Q: The target is an oxidoreductase C-terminal domain-containing protein from Actinomycetes, possibly just one domain of it.

Target sequence: MPYVWSDQFGLKIQVAGRTDLADEVVPLHGDGLDGGPVRGTVVGYFAGGELVAVAAFGAARYLPRYRSLVAAGAGPAAVSAVAGELRSAATR

Starting nanobody sequence: QVQLQESGGGLVQSGGSLRLSCAASRNNVLILAWGWYRQAPGNQRELVASINFEGITNYVDSVKGRFTISRDIAENTVYLQMNSLNPEDTAVYYCKGDALLGISLNEYWGKGTQVTVSS

Modelled complex:
């Protein structure tokens, strides 16, 4: 998985898919888009209601599932279901 | 292509205040860090203030207590509130954004806005 190291945050940023295709960026995990900790943040990139990319900030464990959803062109309902599943697993 | 656009510069009396704004042209770009820089004629461009995605700020000593950087993540916009301005603050002010595009972190610069402080 290609990545860039962020000296500013001390973590890897990993991306699956094509962020340049997107018309909307939304949070999937974590609070980084809301001014909270960047580590553990995952953002989803949507184009026309289809997941086209995902960026993970020190959160590589989520990428296999989201990479599959990008490949499938998953819609918001499928993405939301996976996000909910992964959040429930992480609270243990 | 990311474009950054500054606004809010102008002419102000010593002791006055200005608020600079800088906005990114696209909503599909994450700006992970913002900086304000300034350049007076004949000088090198210098960092004035910076803010990262977590909200951690840094300031050059000459502006501490007078300038405040802030940002609006949802609007992809950064601000610089400049209080107690003096003639030494006269410069072109540039915003910089460190944007995530794919796996690349790229820096983008605005075109600059003139701030002139008269005595």
């Amino acid at each position: 998985m290609p990545y860039v190291w962020s000296d500013q945050f001390g973590l890897k940023i990993q991306v699956a898919g094509r962020t340049d295709l997107a018309d909307e960026v939304v949070p999937l995990h974590g609070d980084g888009l809301d001014g909270g900790p960047v580590r553990g943040t995952v953002v989803g990139y949507f184009a026309g209601g289809e997941l086209v990319a995902v960026a993970a900030f020190g959160a590589a464990r989520y990428l296999p599932r989201y990479r599959s959803l990008v490949a499938a062109g998953a819609g918001p309902a499928a993405v939301s279901a996976v996000a909910g599943e992964l959040r429930s697993a992480a609270t243990r | 292509q990311v474009q950054l656009q500054e606004s809010g510069g102008g002419l102000v009396q010593s002791g006055g205040s200005l608020r600079l704004s800088c906005a990114a042209s696209r909503n599909n770009v994450l700006i992970l860090a913002w900086g304000w820089y300034r350049q007076a004629p004949g000088n090198q461009r210098e960092l004035v203030a910076s803010i990262n995605f977590e909200g951690i700020t840094n300031y050059v000593d000459s502006v501490k207590g007078r300038f405040t950087i802030s940002r609006d993540i949802a609007e992809n916009t950064v601000y610089l509130q400049m209080n107690s301005l003096n003639p030494e603050d006269t410069a072109v002010y540039y915003c910089k954004g460190d944007a995530l595009l794919g796996i690349s972190l790229n820096e983008y610069w605005g075109k600059g806005t003139q701030v002139t402080v008269s005595s």

A: All structures and outcomes here are computed rather than measured, so each statement about binding is a prediction from a modeled interface.

Q: Numbering sequentially along each chain, what comes of N27→M + L100→M, in the binder's CDR1 and CDR3?

A: Predicted affinity is lower than for the starting design, which remains the running best. A polar amide and a branched leucine both become flexible methionines. Neither design settles into a reliable position on the target, so contacts cannot explain the difference.

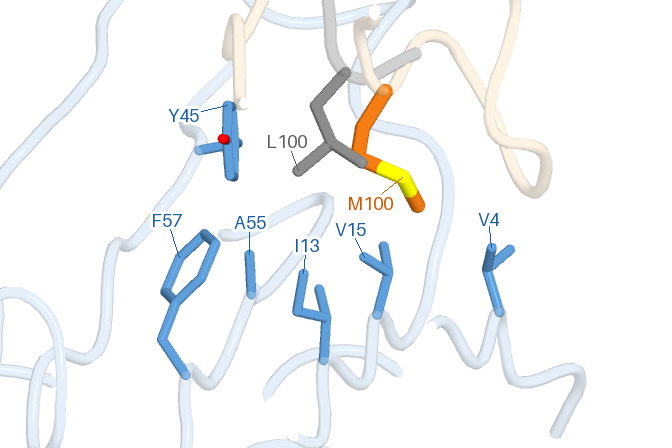
L100→M near target V4, I13, V15 and F57, with the old side chain gray, the new one orange and target residues blue. Only one of the repeated predictions is pictured each time, with dashes for its possible hydrogen bonds; the discussion ignores those that don't recur across predictions.

Q: What about N28→D + L32→I in CDR1, together with L100→E in CDR3?

A: This step lowers predicted affinity, and the start is kept. It adds two negative charges, one in place of a hydrophobic side chain, and shifts the branch point at binder position 32. The pose stays uncertain, and no single change can be blamed.

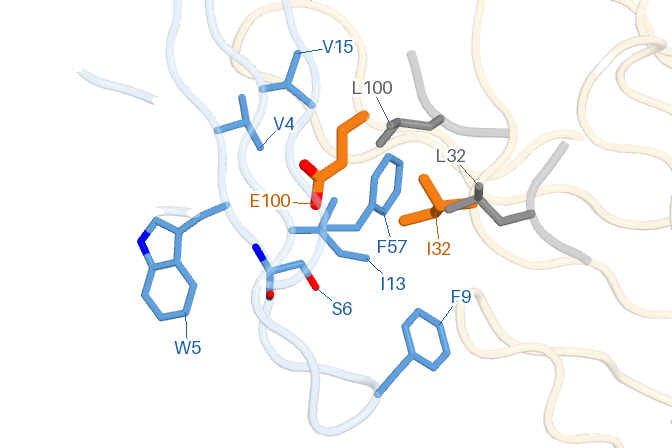
L100→E and L32→I, with target V4, F9, I13, V15 and F57.

Q: How does the binder fare with N52→R + G102→I?

A: Its predicted affinity is lower, so both changes are dropped. CDR2 gains a long, positive side chain, and CDR3 trades a flexible glycine for a bulky, branched residue. There are no dependable contacts to say which matters.

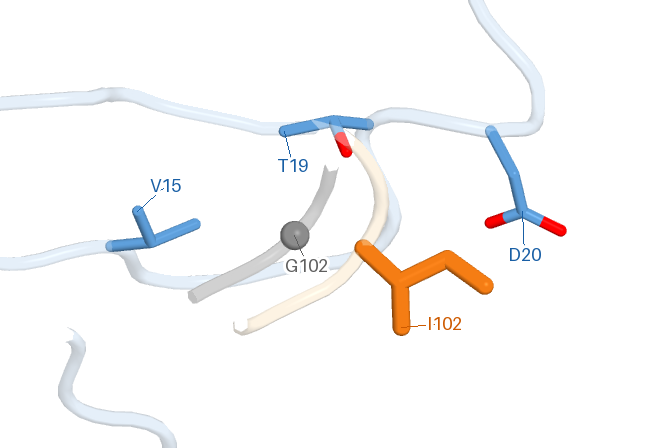
G102→I beside target V15, T19 and D20.

Q: And F53→G alone, in CDR2?

A: Predicted affinity comes out lower than the running best's. Glycine removes an aromatic ring and loosens the backbone. Either could be costly, but that is only an inference while the binder's placement is unresolved.

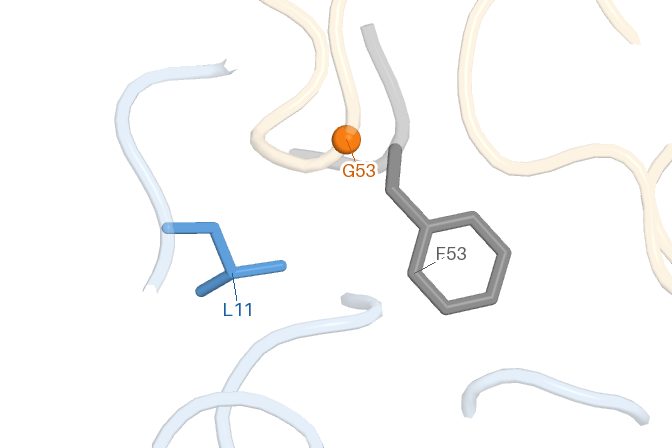
F53→G with target L11, the old binder laid onto the new pose.

Q: What does L32→N + F53→L do?

A: It gives lower predicted affinity and is not kept. Binder position 32 turns polar, while 53 stays hydrophobic but loses its ring. The model places neither design with confidence, leaving the cause open.

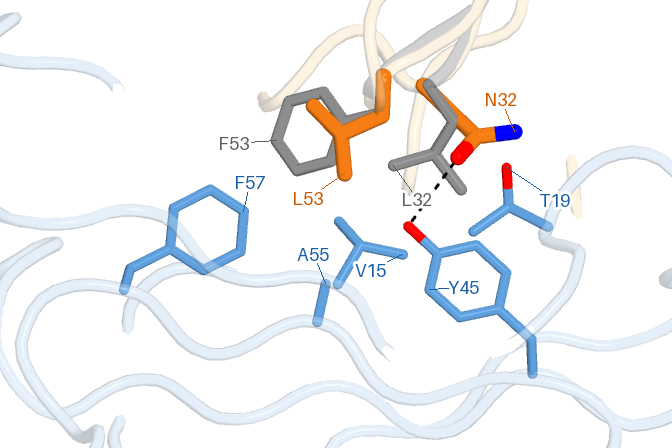
F53→L and L32→N, with target V15, T19, Y45 and F57, the old binder laid onto the new pose.

Q: What happens with A33→V + F53→S?

A: Predicted affinity is lower, and the start remains the running best. Valine slightly enlarges a CDR1 side chain, and serine puts a small hydroxyl group where the CDR2 ring was. No trustworthy interface emerges to account for the result.

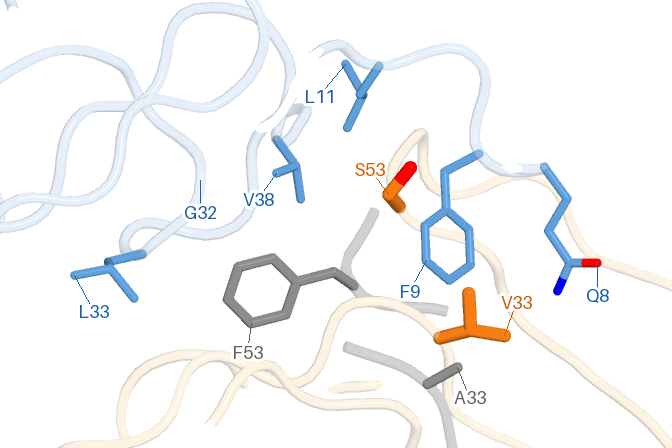
F53→S and A33→V, with target Q8, F9, G32, L33 and V38.

Q: How about A33→L in CDR1 + I103→R in CDR3?

A: Predicted affinity is much higher, and this becomes the running best. Where the start has no settled pose, the binder's L33 now rests against target Q8. Its R103 hydrogen-bonds to the backbone of target G17 and lies against R18, both in a loop.

Leucine reaches farther than alanine, and arginine offers hydrogen-bond donors that isoleucine's side chain lacks. Both plausibly help seat the binder, but they arrive together and the credit cannot be divided.

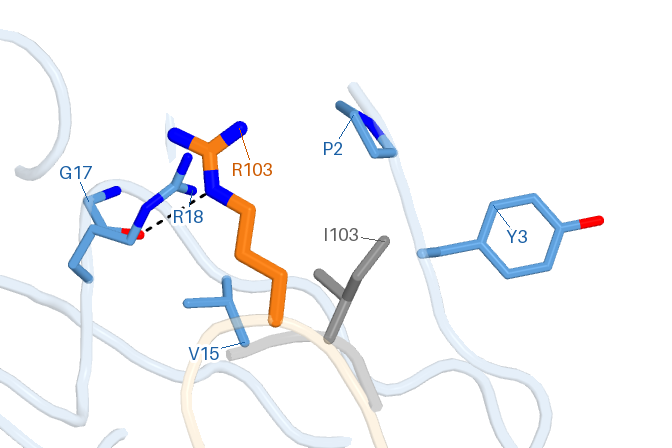
I103→R with target P2, Y3, V15, G17 and R18.

Q: On that design, what is the effect of N28→T in CDR1?

A: It makes predicted affinity much higher and is carried forward. The binder's N28 hydrogen-bonds to the backbone of target A22 and touches D23. T28 keeps that bond and nestles along A22, D23, E24 and V25, where a loop runs into a strand. Binder R26 also gains a bond to the A22 backbone, though R103 loses contact with target R18.

Threonine carries a hydroxyl and a methyl close to its backbone, which seems to allow both hydrogen bonding and a snug fit here. This time the gain belongs to a single change.

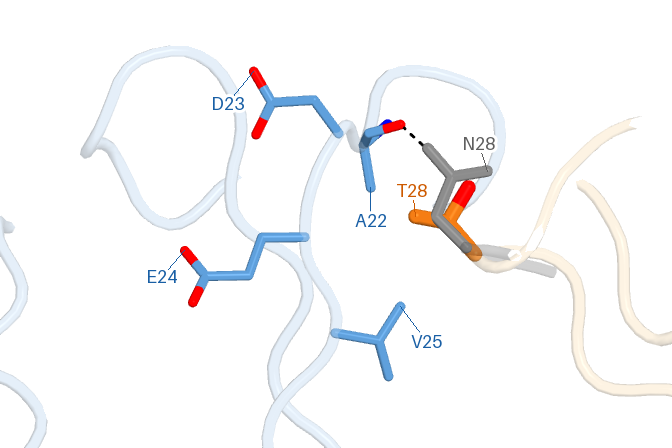
N28→T alongside target A22, D23, E24 and V25.

Q: What follows from N52→Q in CDR2?

A: Much lower predicted affinity, so asparagine stays. The binder's N52 hydrogen-bonds to target Q8 and sits against F9, whereas Q52 only grazes them. Binder E54 loses its contact with F9 too. Glutamine has the same amide on a chain one carbon longer, which suggests that reach matters beside this target loop.

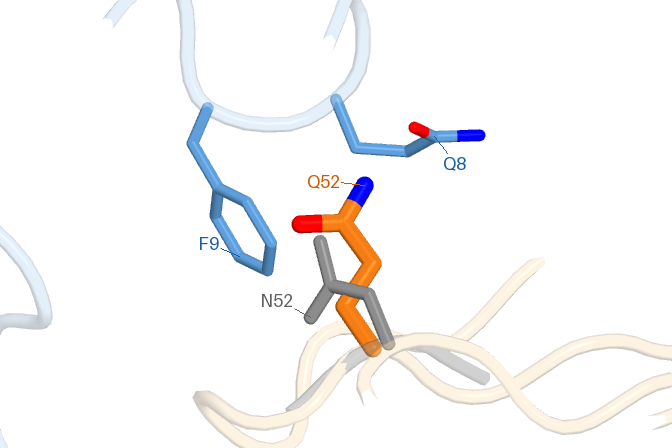
N52→Q next to target Q8 and F9.

Q: What about L32→F in CDR1, with R103→Y + S104→D in CDR3?

A: Predicted affinity is far lower, and the running best stands. In that design, binder L32 leans on target F57, R103 touches V15 and bonds to the G17 backbone, and S104 just brushes V4. The variant has no reliable pose. The rings may fit poorly, or aspartate may be unwelcome near a valine, but these effects cannot be separated.

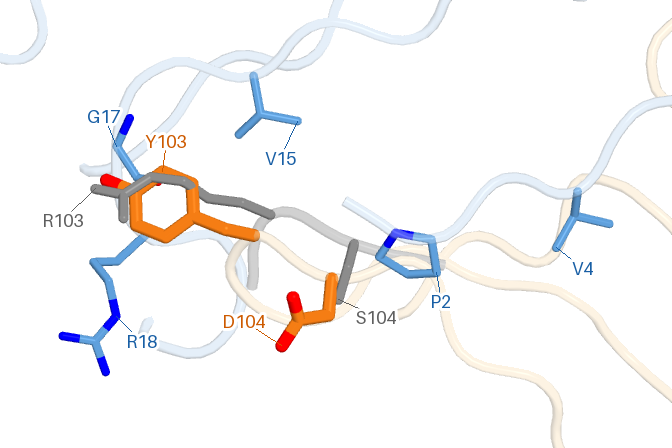
R103→Y and S104→D, with target V4, V15, G17 and R18.

Q: How does T28→P + E54→L + L101→Y turn out, with a change in each CDR?

A: Predicted affinity falls far below the running best's, so none is kept. Beforehand, binder T28 bonds to the target's A22 backbone, E54 bonds to the V38 backbone while touching F9, P37 and V38, and L101 meets D20. Afterward, the placement is uncertain. Proline cannot donate a hydrogen bond and leucine's side chain cannot form one, so lost polar anchors are a plausible cause. The tyrosine's own effect is hidden.

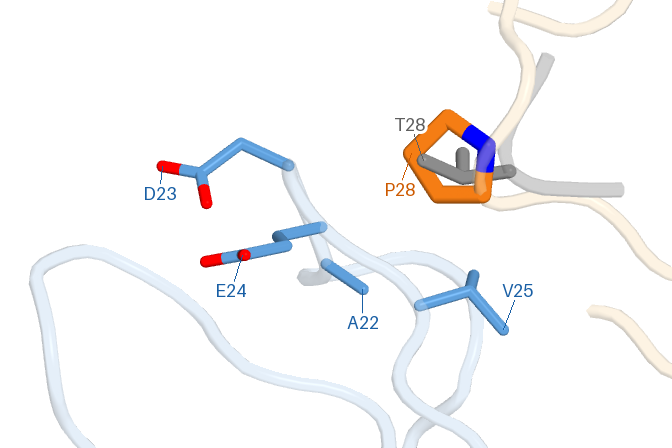
T28→P with target A22, D23, E24 and V25.

Q: And L33→D + L100→D + G102→R?

A: These leave predicted affinity much lower and are discarded. In the running best, binder L33 touches target Q8, L100 sits on the strand residues I13 and V15, and the G102 backbone bonds to T19. The variant cannot be placed confidently. Aspartate against that hydrophobic strand would pay to shed its water, a likely penalty, although the other two changes may contribute.

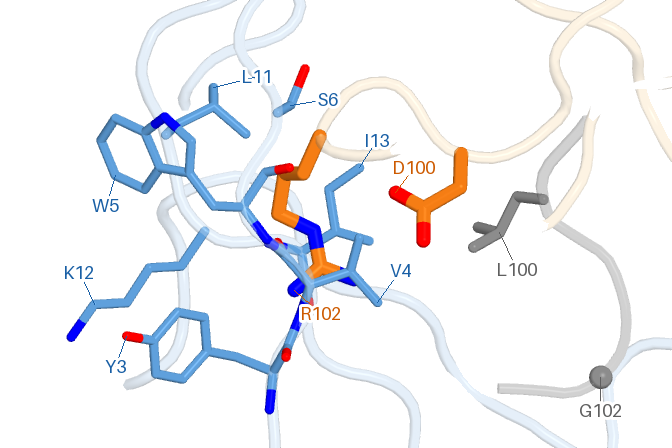
L100→D and G102→R, with target V4, W5, L11, K12 and I13, the variant laid onto the earlier design's pose.

Q: What is the result of L32→E + L33→W + N52→D?

A: Predicted affinity is much lower, and the running best is unchanged. The binder's leucines had met target F57 and Q8, and its asparagine Q8 and F9, but now no dependable pose remains. Negative charges beside aromatic rings may be unfavorable, and tryptophan may crowd Q8. Neither explanation is tested alone.

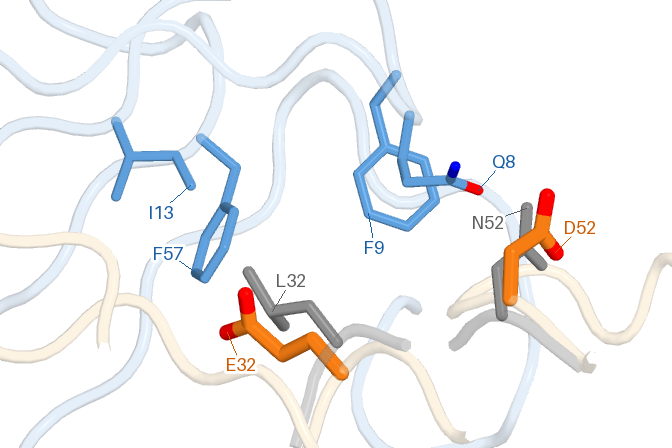
L32→E and N52→D, with target Q8, F9, I13 and F57, the variant laid onto the earlier design's pose.

Q: Where does L32→T + F53→L + G102→S lead?

A: To far lower predicted affinity, so it is set aside. In the running best, binder L32 contacts target F57, F53 lies among target F9, G32, L33 and V38, and the G102 backbone bonds to T19. The variant's position is unresolved. Shorter, more polar threonine may cover F57 poorly, though the contacts do not single out a cause.

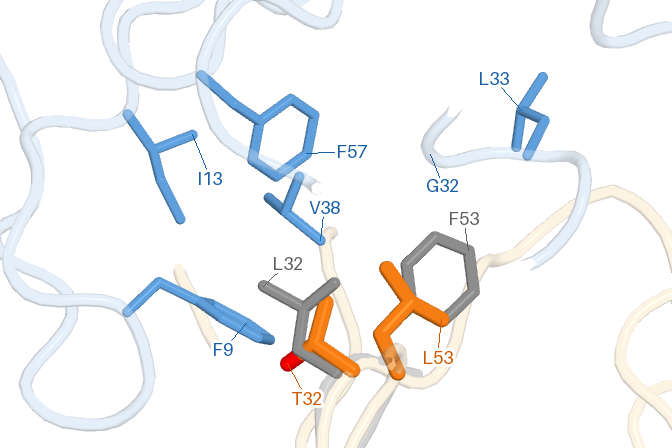
F53→L and L32→T, with target F9, G32, L33, V38 and F57, the variant laid onto the earlier design's pose.

Q: What does F53→L + L101→Y + G102→N give?

A: Predicted affinity is higher, making this the new running best. The binder's N102 retains glycine's backbone bond to target T19, adds hydrogen bonds to the backbone and side chains of T19 and D20, and touches R18. An amide can both donate and accept, which suits this polar helical stretch. Binder Y101 meets D20 as leucine did, while L53 keeps target G32 and V38 but gives up F9 and L33.

Elsewhere, the binder's framework residue I73 reaches target L33, its L30 leaves V43, and its R103 loses the G17 bond. N102 looks the likeliest source of the gain, but it is not isolated. F53→L and L101→Y also appear in earlier steps with lower predicted affinity, so their company seems to matter.

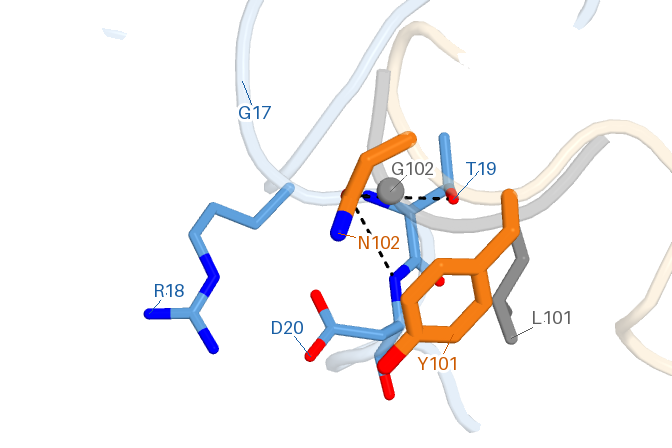
G102→N and L101→Y, with target G17, R18, T19 and D20.

Q: What about E54→Y + R103→Y?

A: Predicted affinity is much lower, and neither change is kept. In the running best, binder E54 and R103 hydrogen-bond to the backbones of target V38 and V15, respectively, while also resting against those residues. With tyrosines, the pose becomes unreliable. A rigid ring may be unable to place its polar tip as these flexible chains do, though either change could be responsible.

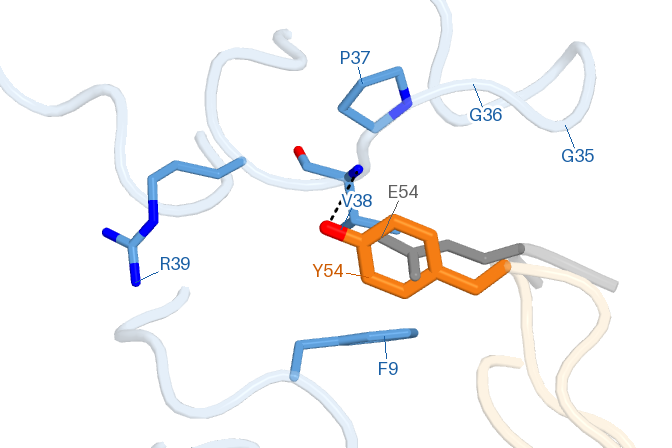
E54→Y with target F9, G36, P37, V38 and R39.

Q: Which design is best overall?

A: It is the one carrying N28→T + A33→L + F53→L + L101→Y + G102→N + I103→R. Its predicted affinity is much higher than the start's, and its interface is modeled with confidence.

Final sequence: QVQLQESGGGLVQSGGSLRLSCAASRNTVLILLWGWYRQAPGNQRELVASINLEGITNYVDSVKGRFTISRDIAENTVYLQMNSLNPEDTAVYYCKGDALYNRSLNEYWGKGTQVTVSS

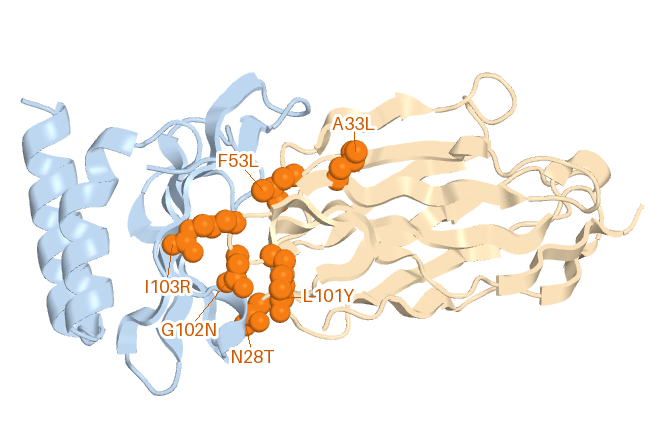
The whole final complex, with the target pale blue, the binder pale orange and side chains that differ from the start as orange spheres.

Q: What does this target want from a binder?

A: The predictions favor hydrophobic contact surrounded by well-placed hydrogen bonds, many to the target's backbone. Binder leucines cover the strands: L30 and L32 on target F57, L100 on I13 and V15, and L105 on V4. Against the target's loops, binder L33 meets Q8 and L53 meets G32 and V38.

The polar positions appear to need the right reach. Compact T28 suits target A22 through V25, with binder R26 bonding to the D20 and A22 backbones. Short amides are favored at binder 52, beside target F9, and at 102, against T19 and D20. Longer E54 and R103 reach the target backbone at V38 and V15.

The clearest single-change lessons are to prefer threonine over asparagine at binder 28 and to avoid glutamine at 52. More tentatively, since these changes come in groups, the predictions disfavor acidic residues at 32, 33 and 100, proline at 28, leucine or tyrosine at 54, and tyrosine at 103.